Side-chain swaps in a minibinder against a pyridoxamine 5'-phosphate oxidase domain

The target is a pyridoxamine 5'-phosphate oxidase N-terminal domain-containing protein from Candidatus Schekmanbacteria.

Target sequence: MARITVTRTSDRLKKALDNAGIKLKENLTPESAEKAITEFISENNVLHLATSRNNIPRCTPLEYKHKGLNLYVFSEGGAKIAFIRENPNVAVSIASPYNPKENFFGARGLQIWGKAKIYARFKERDEFKATVKKLGIDETRFPPDINFKIIVIEPEKIKYRDTRNGYRGITWFKD

Starting binder: MSRSLRRLIERIRRIINADRLLSDRELDELIRRLFEAMRNEGFDDDSFESSQLMMLIIRLIENNERLKRRRR

A model of the two together, with the target as the first chain:
């Protein structure tokens, strides 16, 4: 059962928001938070995936698909796959560019903490097939000799900020 | 990026943007050619270029399936 917390607004920040004409959203629920986060995810096309192995981090920019809050990355391979197989703990950031000189409160972004799974076409066959079907992708169009991998990112915690649109700071928890 | 890969990418972009429905044969051939060109370029699997090209293939497949459903 998902739950949320909302960042407390200091008196100083309240004054700054009033001066900027920003109205914060009221009565946020887990459902309305998930909708807002999903919309932000759908408005972007690049995530930054953080993985680690033996205290060595990697951060990789990747294009993605999503279904609800889950993120999906298609890849032929690479070190990111090996890192995830050894350590499934991942973080993700997605941020939209803005100009702080013109729009101080224009920053929009999220941070995800969660688990990643690897579904390799030839090893995790059933999971791979189910996933591409869920995403509306006809697997038979992939060359039959290529072992594609899907990185499935499942959030456990999401921090989301979009102050201009009324989201001062939301922390979403899967449980 | 080679001249041949750039031409192939632009061809695929035009197909998607024009909502041009491909036969199964045409679709499979374009996907095969793109993968062959990617391997000939030697892009690192961790590169952003590899991610972009993988997503272009996904978009081509999705768009063609969408167009098929509309024609019934």
């Amino acid at each position: 059962m998902a739950r949320i917390t909302v960042t407390r607004t200091s008196d100083r920040l309240k004054k700054a928001l009033d001066n900027a004409g920003i109205k914060l959203k009221e009565n946020l629920t887990p459902e309305s938070a998930e909708k807002a986060i999903t919309e932000f995810i759908s408005e972007n096309n690049v995530l930054h995936l953080a993985t680690s192995r033996n205290n060595i981090p990697r951060c990789t920019p990747l294009e993605y698909k999503h279904k609800g809050l889950n993120l999906y990355v298609f890849s032929e391979g690479g070190a990111k796959i090996a890192f995830i197989r050894e350590n499934p703990n991942v973080a993700v950031s997605i941020a939209s560019p803005y100009n702080p000189k013109e729009n101080f409160f224009g920053a929009r972004g999220l941070q995800i903490w969660g688990k990643a799974k690897i579904y390799a076409r030839f090893k995790e066959r059933d999971e791979f097939k189910a996933t591409v079907k869920k995403l509306g992708i006809d697997e038979t169009r992939f060359p039959p000799d290529i072992n594609f991998k899907i990185i499935v990112i499942e959030p456990e915690k999401i921090k989301y900020r979009d102050t201009r649109n009324g989201y001062r700071g939301i922390t979403w928890f899967k449980d | 990026m080679s001249r041949s890969l750039r031409r192939l990418i632009e061809r695929i972009r035009r197909i998607i943007n024009a909502d041009r429905l491909l036969s199964d044969r045409e679709l499979d051939e374009l996907i095969r050619r793109l993968f062959e060109a990617m391997r000939n370029e030697g892009f690192d699997d961790d590169s952003f270029e590899s991610s972009q090209l993988m997503m272009l293939i996904i978009r081509l497949i999705e768009n063609n399936e969408r167009l098929k459903r509309r024609r019934r």

All structures and binding effects here are model predictions, and experiments might show otherwise.

1. This mutant carries p.Met55His and p.Lys68Glu, and is predicted to bind as well as the template (the best design so far, initially the starting binder). His55 trades packing on target Lys65 for Val73 and Phe74, hydrogen-bonding to the latter's backbone. Glu68 turns repulsion from target Arg141 into a salt bridge, but binder Asp28 loses its own bridge there, perhaps cancelling the gain.

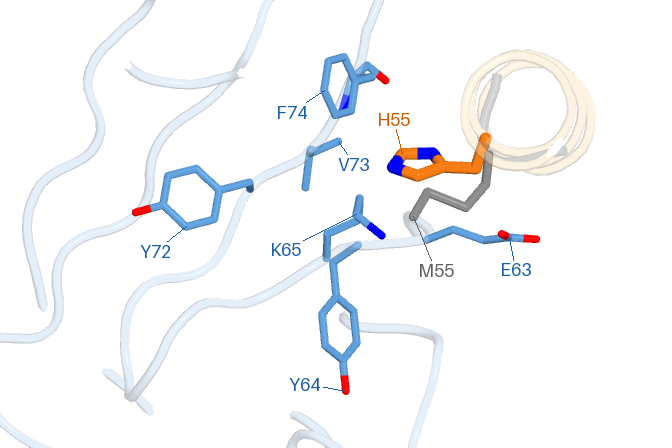
The p.Met55His swap near target Glu63, Val73 and Phe74, with the old side chain gray, the new one orange and target residues blue. In every panel, a dashed line is a polar contact in that particular model; only those that persist from model to model count as bonds in the text.

2. According to the prediction, the mutant with p.Asp28Glu, p.Ile31Pro and p.Asp45Asn binds about as well as the template. Binder positions 28 and 31, in helix 2, lose touch with target Arg141. In possible compensation, the neutral loop residue Asn45 removes a like-charge pairing with target Glu76.

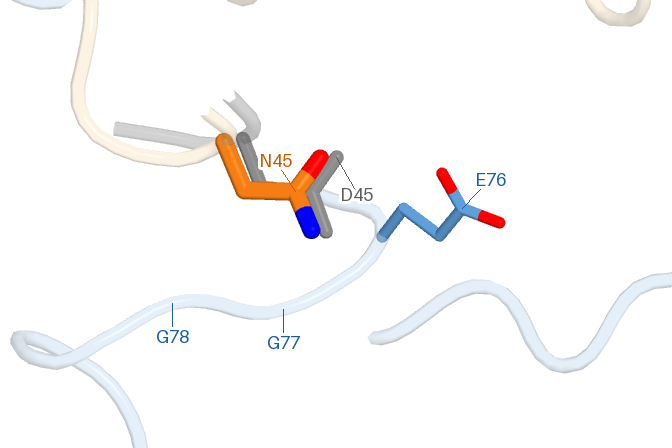
The p.Asp45Asn swap beside target Glu76, Gly77 and Gly78.

3. Relative to the template, p.Asp24Trp, p.Ser51Ala and p.Ile58Arg make the predicted interaction far weaker. No reliable bound arrangement emerges, so explanations are tentative. The swaps remove a salt bridge to target Arg141 and a hydrogen bond to its Glu63 backbone, and put a charge where binder Ile58 meets the target's hydrophobic Phe74, Ile137 and Phe142.

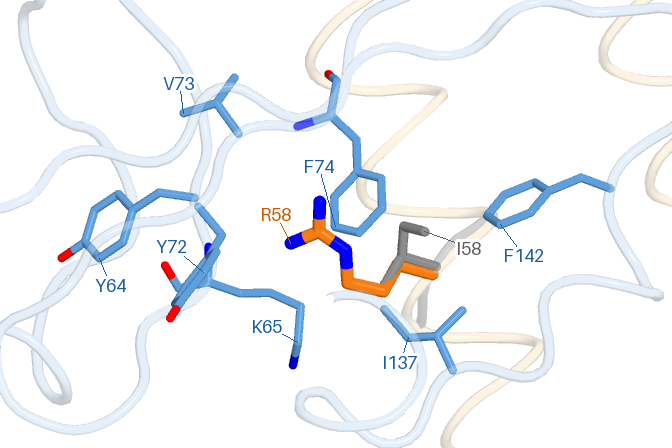
The p.Ile58Arg swap, overlaid on the template's pose, near target Phe74, Ile137 and Phe142.

4. Here the binder carries p.Leu27Glu, p.Phe48Ile and p.Ile58Trp, and roughly matches the template in predicted binding. Glu27 bridges to target Arg141 while binder Asp28 lets go. Ile48 retains target Val46, Pro61 and Leu62. Trp58 keeps the old contacts and reaches target Lys65, Val132 and Leu135, suggesting room for hydrophobic bulk.

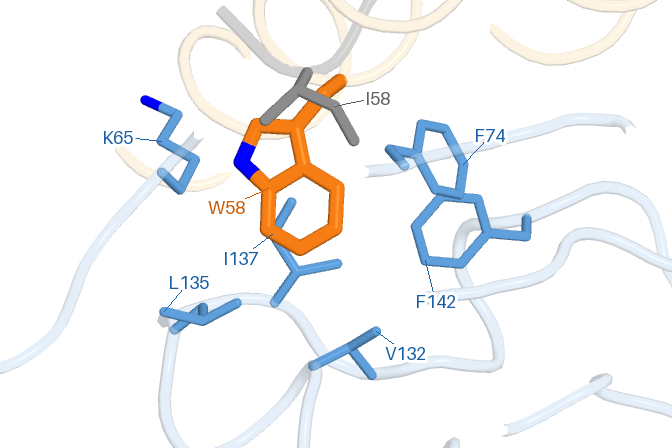
The p.Ile58Trp swap among target Phe74, Val132, Leu135, Ile137 and Phe142.

5. The mutant with p.Asp28His and p.Glu65Gln is predicted to bind better, and becomes the template. His28 exchanges a salt bridge with target Arg141 for a hydrogen bond to its backbone and packing on Phe142 and Pro143. In helix 3, Gln65 sheds a negative charge beside target Asp138 and hydrogen-bonds to the Gly136 and Asp138 backbones. Either swap could be responsible.

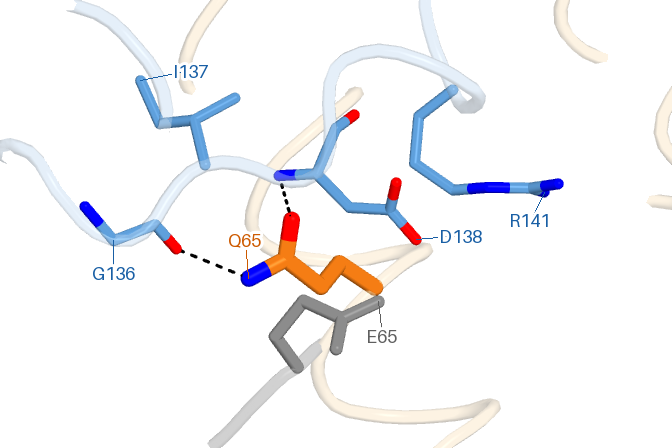
The p.Glu65Gln swap beside target Gly136, Ile137, Asp138 and Arg141.

6. Together, p.Leu30Arg, p.Phe35Leu and p.Arg70Ala leave the predicted interaction about as strong as the template's. Binder positions 30 and 70 make no lasting contact before or after. Leu35 keeps target Ile146 but loses Glu76 and Phe148, so the full aromatic ring seems dispensable.

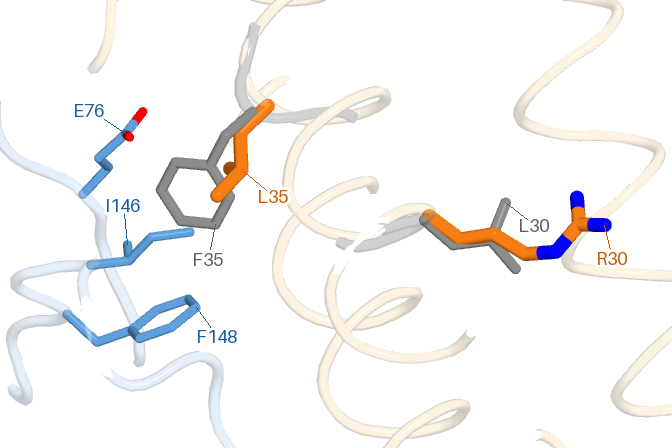
The p.Phe35Leu and p.Leu30Arg swaps, with target Glu76, Ile146 and Phe148.

7. This mutant combines p.Met54Gln, p.Met55Tyr and p.Ile57Leu, and falls far below the template in predicted binding. Binder Met54 lies against target Phe74, Ser75, Glu76 and Phe148, whereas polar Gln54 keeps only Ser75. Leu57 merely grazes target Phe148. Lost hydrophobic packing probably outweighs Tyr55's new hydrogen bond to the target's Lys65 backbone.

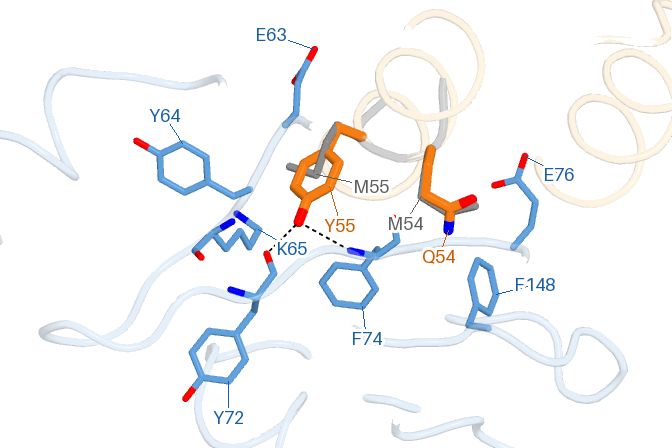
The p.Met54Gln and p.Met55Tyr swaps near target Glu63, Lys65, Phe74 and Phe148.

8. According to the prediction, the mutant with p.Asp46Tyr, p.Phe48Met and p.Ser51Asp binds worse than the template. Tyr46 cannot keep the salt bridge to target Arg58. Met48 holds target Pro61 but loses Val46, Leu62 and Glu63. Asp51 gains a bridge to target Lys80 at the expense of the Glu63 backbone hydrogen bond. Any of these losses could matter.

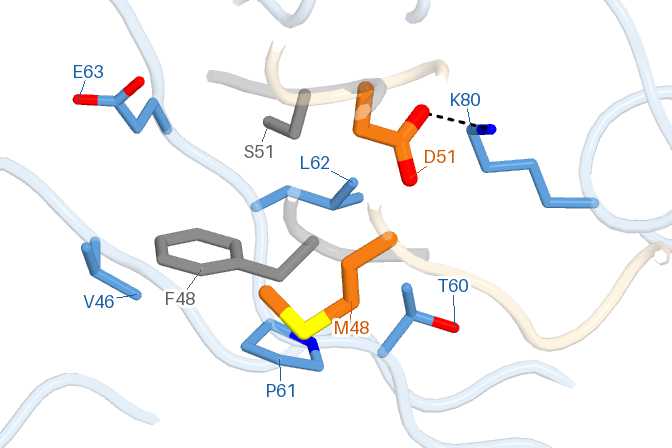
The p.Ser51Asp and p.Phe48Met swaps near target Pro61, Leu62, Glu63 and Lys80.

9. Relative to the template, p.Phe48Ala, p.Met54Pro and p.Ile61Pro greatly weaken the predicted interaction. The binder finds no dependable placement. All three swaps remove hydrophobic packing groups, including Ile61 against target Arg141 and Phe142. Proline also lacks the backbone hydrogen a helix needs, so helix 3 may be disrupted.

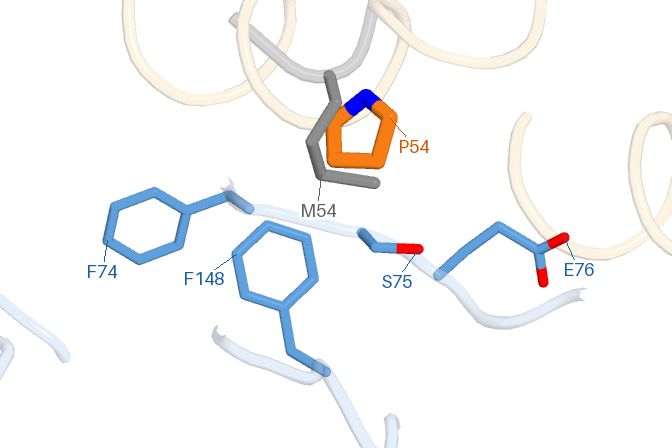
The p.Met54Pro swap with target Phe74, Ser75, Glu76 and Phe148.

10. Carrying p.Ser50Val, p.Met55Tyr and p.Ile57Val, this mutant is predicted to bind less well than the template. The valines preserve the old contacts, faintly with target Glu76 at binder position 50 and with Phe148 at 57. Tyr55 keeps target Glu63 but loses Lys65. Tyrosine here recurs from mutant 7, making it suspect, though the contacts explain little.

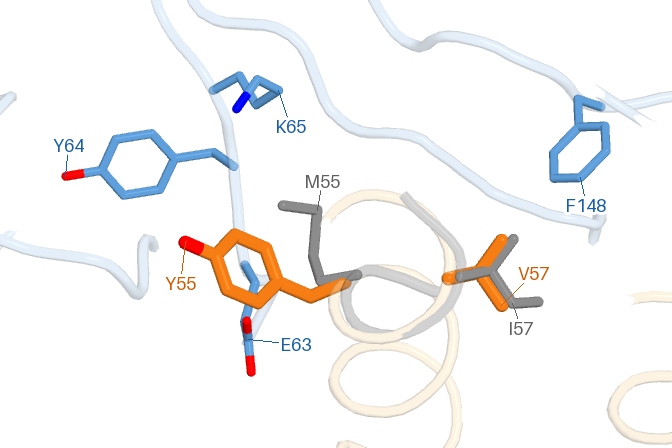
The p.Met55Tyr and p.Ile57Val swaps near target Glu63, Lys65 and Phe148.

11. The mutant with p.Asp24Glu, p.Arg32Lys and p.Phe35Gly is expected to bind worse than the template. The first two swaps preserve salt bridges to target Arg141 and Asp145, respectively. Gly35 is the likelier cause, since it abandons target Glu76, Ile146 and Phe148 and may loosen helix 2.

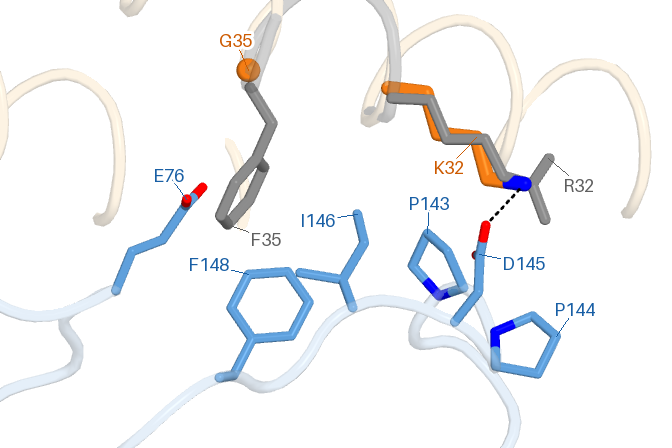
The p.Arg32Lys and p.Phe35Gly swaps near target Asp145, Ile146 and Phe148.

12. Against the template, p.Phe35Leu with p.Arg69Glu makes the predicted interaction neither clearly stronger nor weaker. Leu35 loses target Phe148 but retains Glu76 and Ile146, again suggesting that a medium-sized hydrophobic group suffices. Binder position 69 has no persistent contact with either charge.

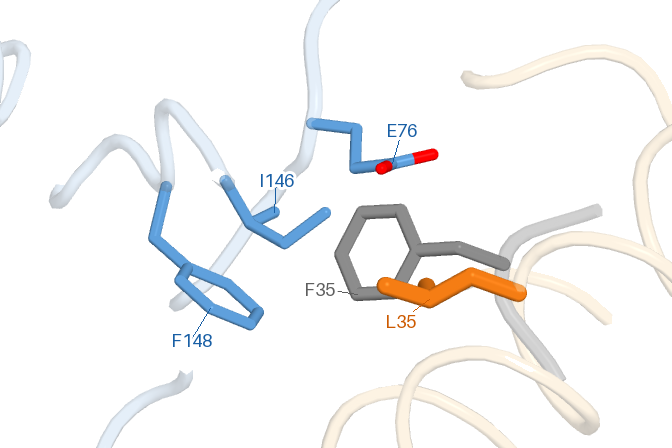
The p.Phe35Leu swap beside target Glu76, Ile146 and Phe148.

13. This mutant bears p.Asp45Tyr, p.Phe48Pro and p.Ser51Glu, and trails the template badly in predicted binding. Tyr45 packs on target Glu76 and Gly77 but forfeits the Arg58 salt bridge and hydrogen bonds to Ala79 and Lys80. Pro48 leaves the target's Val46 and Pro61 patch altogether. Glu51, like Asp51 earlier, trades the target's Glu63 backbone for Lys80, apparently without making up the losses.

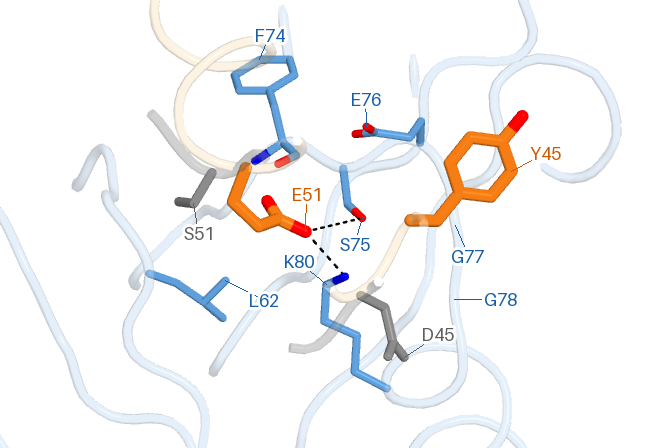
The p.Asp45Tyr and p.Ser51Glu swaps near target Leu62, Glu76, Gly77 and Lys80.

14. According to the prediction, the mutant with p.His28Asn, p.Asp45Lys and p.Arg69Glu binds better, so it becomes the template. Asn28 retains only target Pro143, and Glu69 makes no steady contact. Lys45 gives up the bridge to target Arg58 but packs along Glu76, Gly77 and Gly78. Neighboring binder Asp46 gains packing and a hydrogen bond to the target's Ala79 backbone. A better-seated loop might explain the gain, but no swap is isolated.

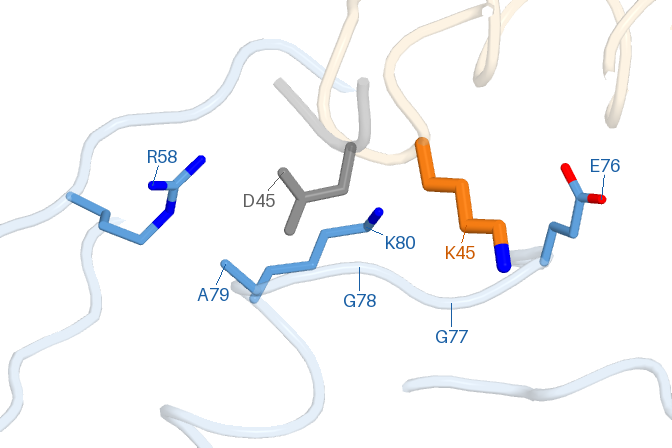
The p.Asp45Lys swap with target Arg58 and the Glu76 to Lys80 stretch.

15. Relative to the template, p.Ile31Val, p.Arg32Tyr and p.Lys45Glu leave the predicted interaction about unchanged. Val31 still meets target Pro143, and Tyr32 replaces the Asp145 salt bridge with packing on Pro143 and Ile146. Glu45 faces like-charged target Glu76 but adds a hydrogen bond to the Gly78 backbone, so positive charge seems unnecessary here.

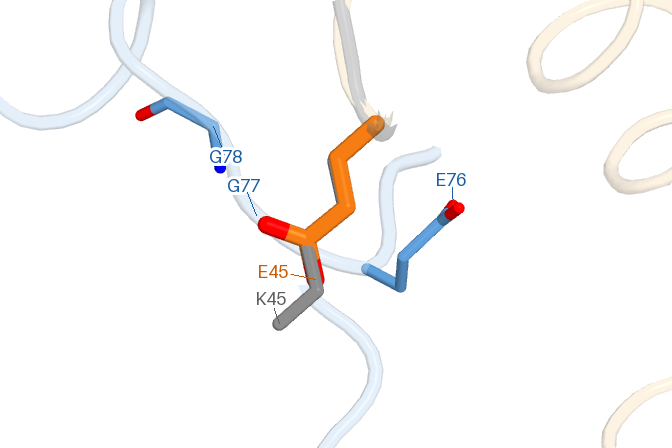
The p.Lys45Glu swap beside target Glu76, Gly77 and Gly78.

16. Here the binder carries p.Lys45Ser and p.Phe48Leu, and is predicted to roughly equal the template in binding. Ser45 hydrogen-bonds to target Glu76 and retains its backbone bond to Lys80. Leu48 keeps target Val46 and Pro61 and adds Leu62. As with isoleucine earlier, a branched hydrophobic side chain seems to cover this patch adequately.

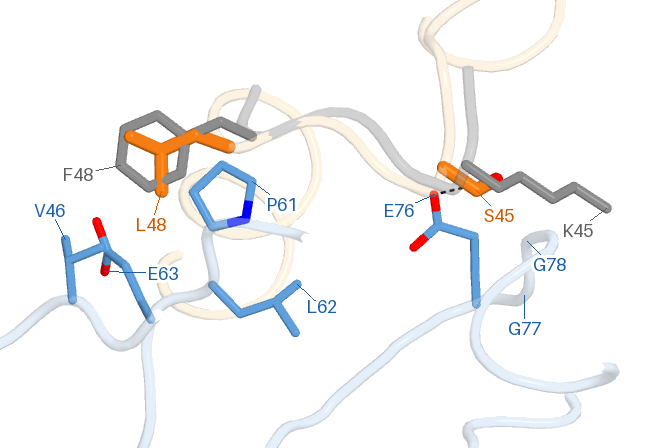
The p.Lys45Ser and p.Phe48Leu swaps near target Val46, Pro61, Leu62 and Glu76.

17. The mutant with p.Phe35Tyr, p.Ile58Glu and p.Glu62Gln is predicted to bind worse than the template. Tyr35 keeps only target Ile146. Gln62 trades its salt bridge with target Lys65 for hydrogen bonds to Lys65 and the Leu135 backbone. Glu58 takes over that bridge but loses target Phe142, and its charge is probably costly among hydrophobic neighbors.

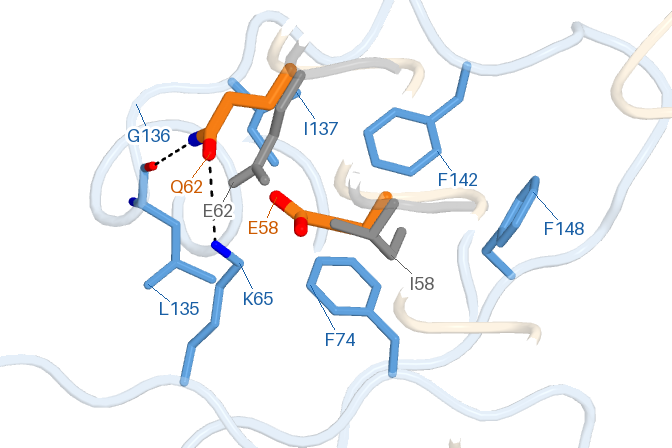
The p.Ile58Glu and p.Glu62Gln swaps near target Lys65, Phe74, Leu135 and Phe142.

The best design is mutant 14, predicted to bind far better than the starting binder. It carries p.Asp28Asn, p.Asp45Lys, p.Glu65Gln and p.Arg69Glu.

Final binder: MSRSLRRLIERIRRIINADRLLSDRELNELIRRLFEAMRNEGFDKDSFESSQLMMLIIRLIENNQRLKERRR

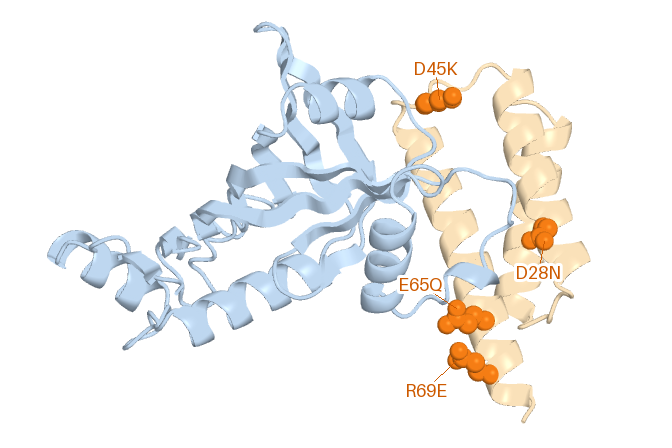
The final complex, with the target pale blue, the binder pale orange and side chains that differ from the start as orange spheres.

What does this target want? Because swaps come in groups, advice on any one position is an inference. The predictions favor a hydrophobic binder face: Met54, Ile57, Ile58 and Ile61 against target Phe74, Phe142 and Phe148, with tryptophan tolerated at 58. Binder position 48 suits phenylalanine, leucine or isoleucine over target Val46 and Pro61, and 35 suits phenylalanine or leucine against target Ile146.

Around this face, they favor binder Asp46 pairing with target Arg58 and Lys80, Ser51 bonding to the target's Glu63 backbone, and neutral Gln65 beside target Asp138. Binder position 45 accepts varied polar side chains while its backbone holds target Lys80. The predictions disfavor charge at binder position 58, glutamine at 54, tyrosine at 55, glycine at 35, acids at 51 and proline in helix 3. An extra salt bridge rarely seems worth losing packing or a backbone hydrogen bond.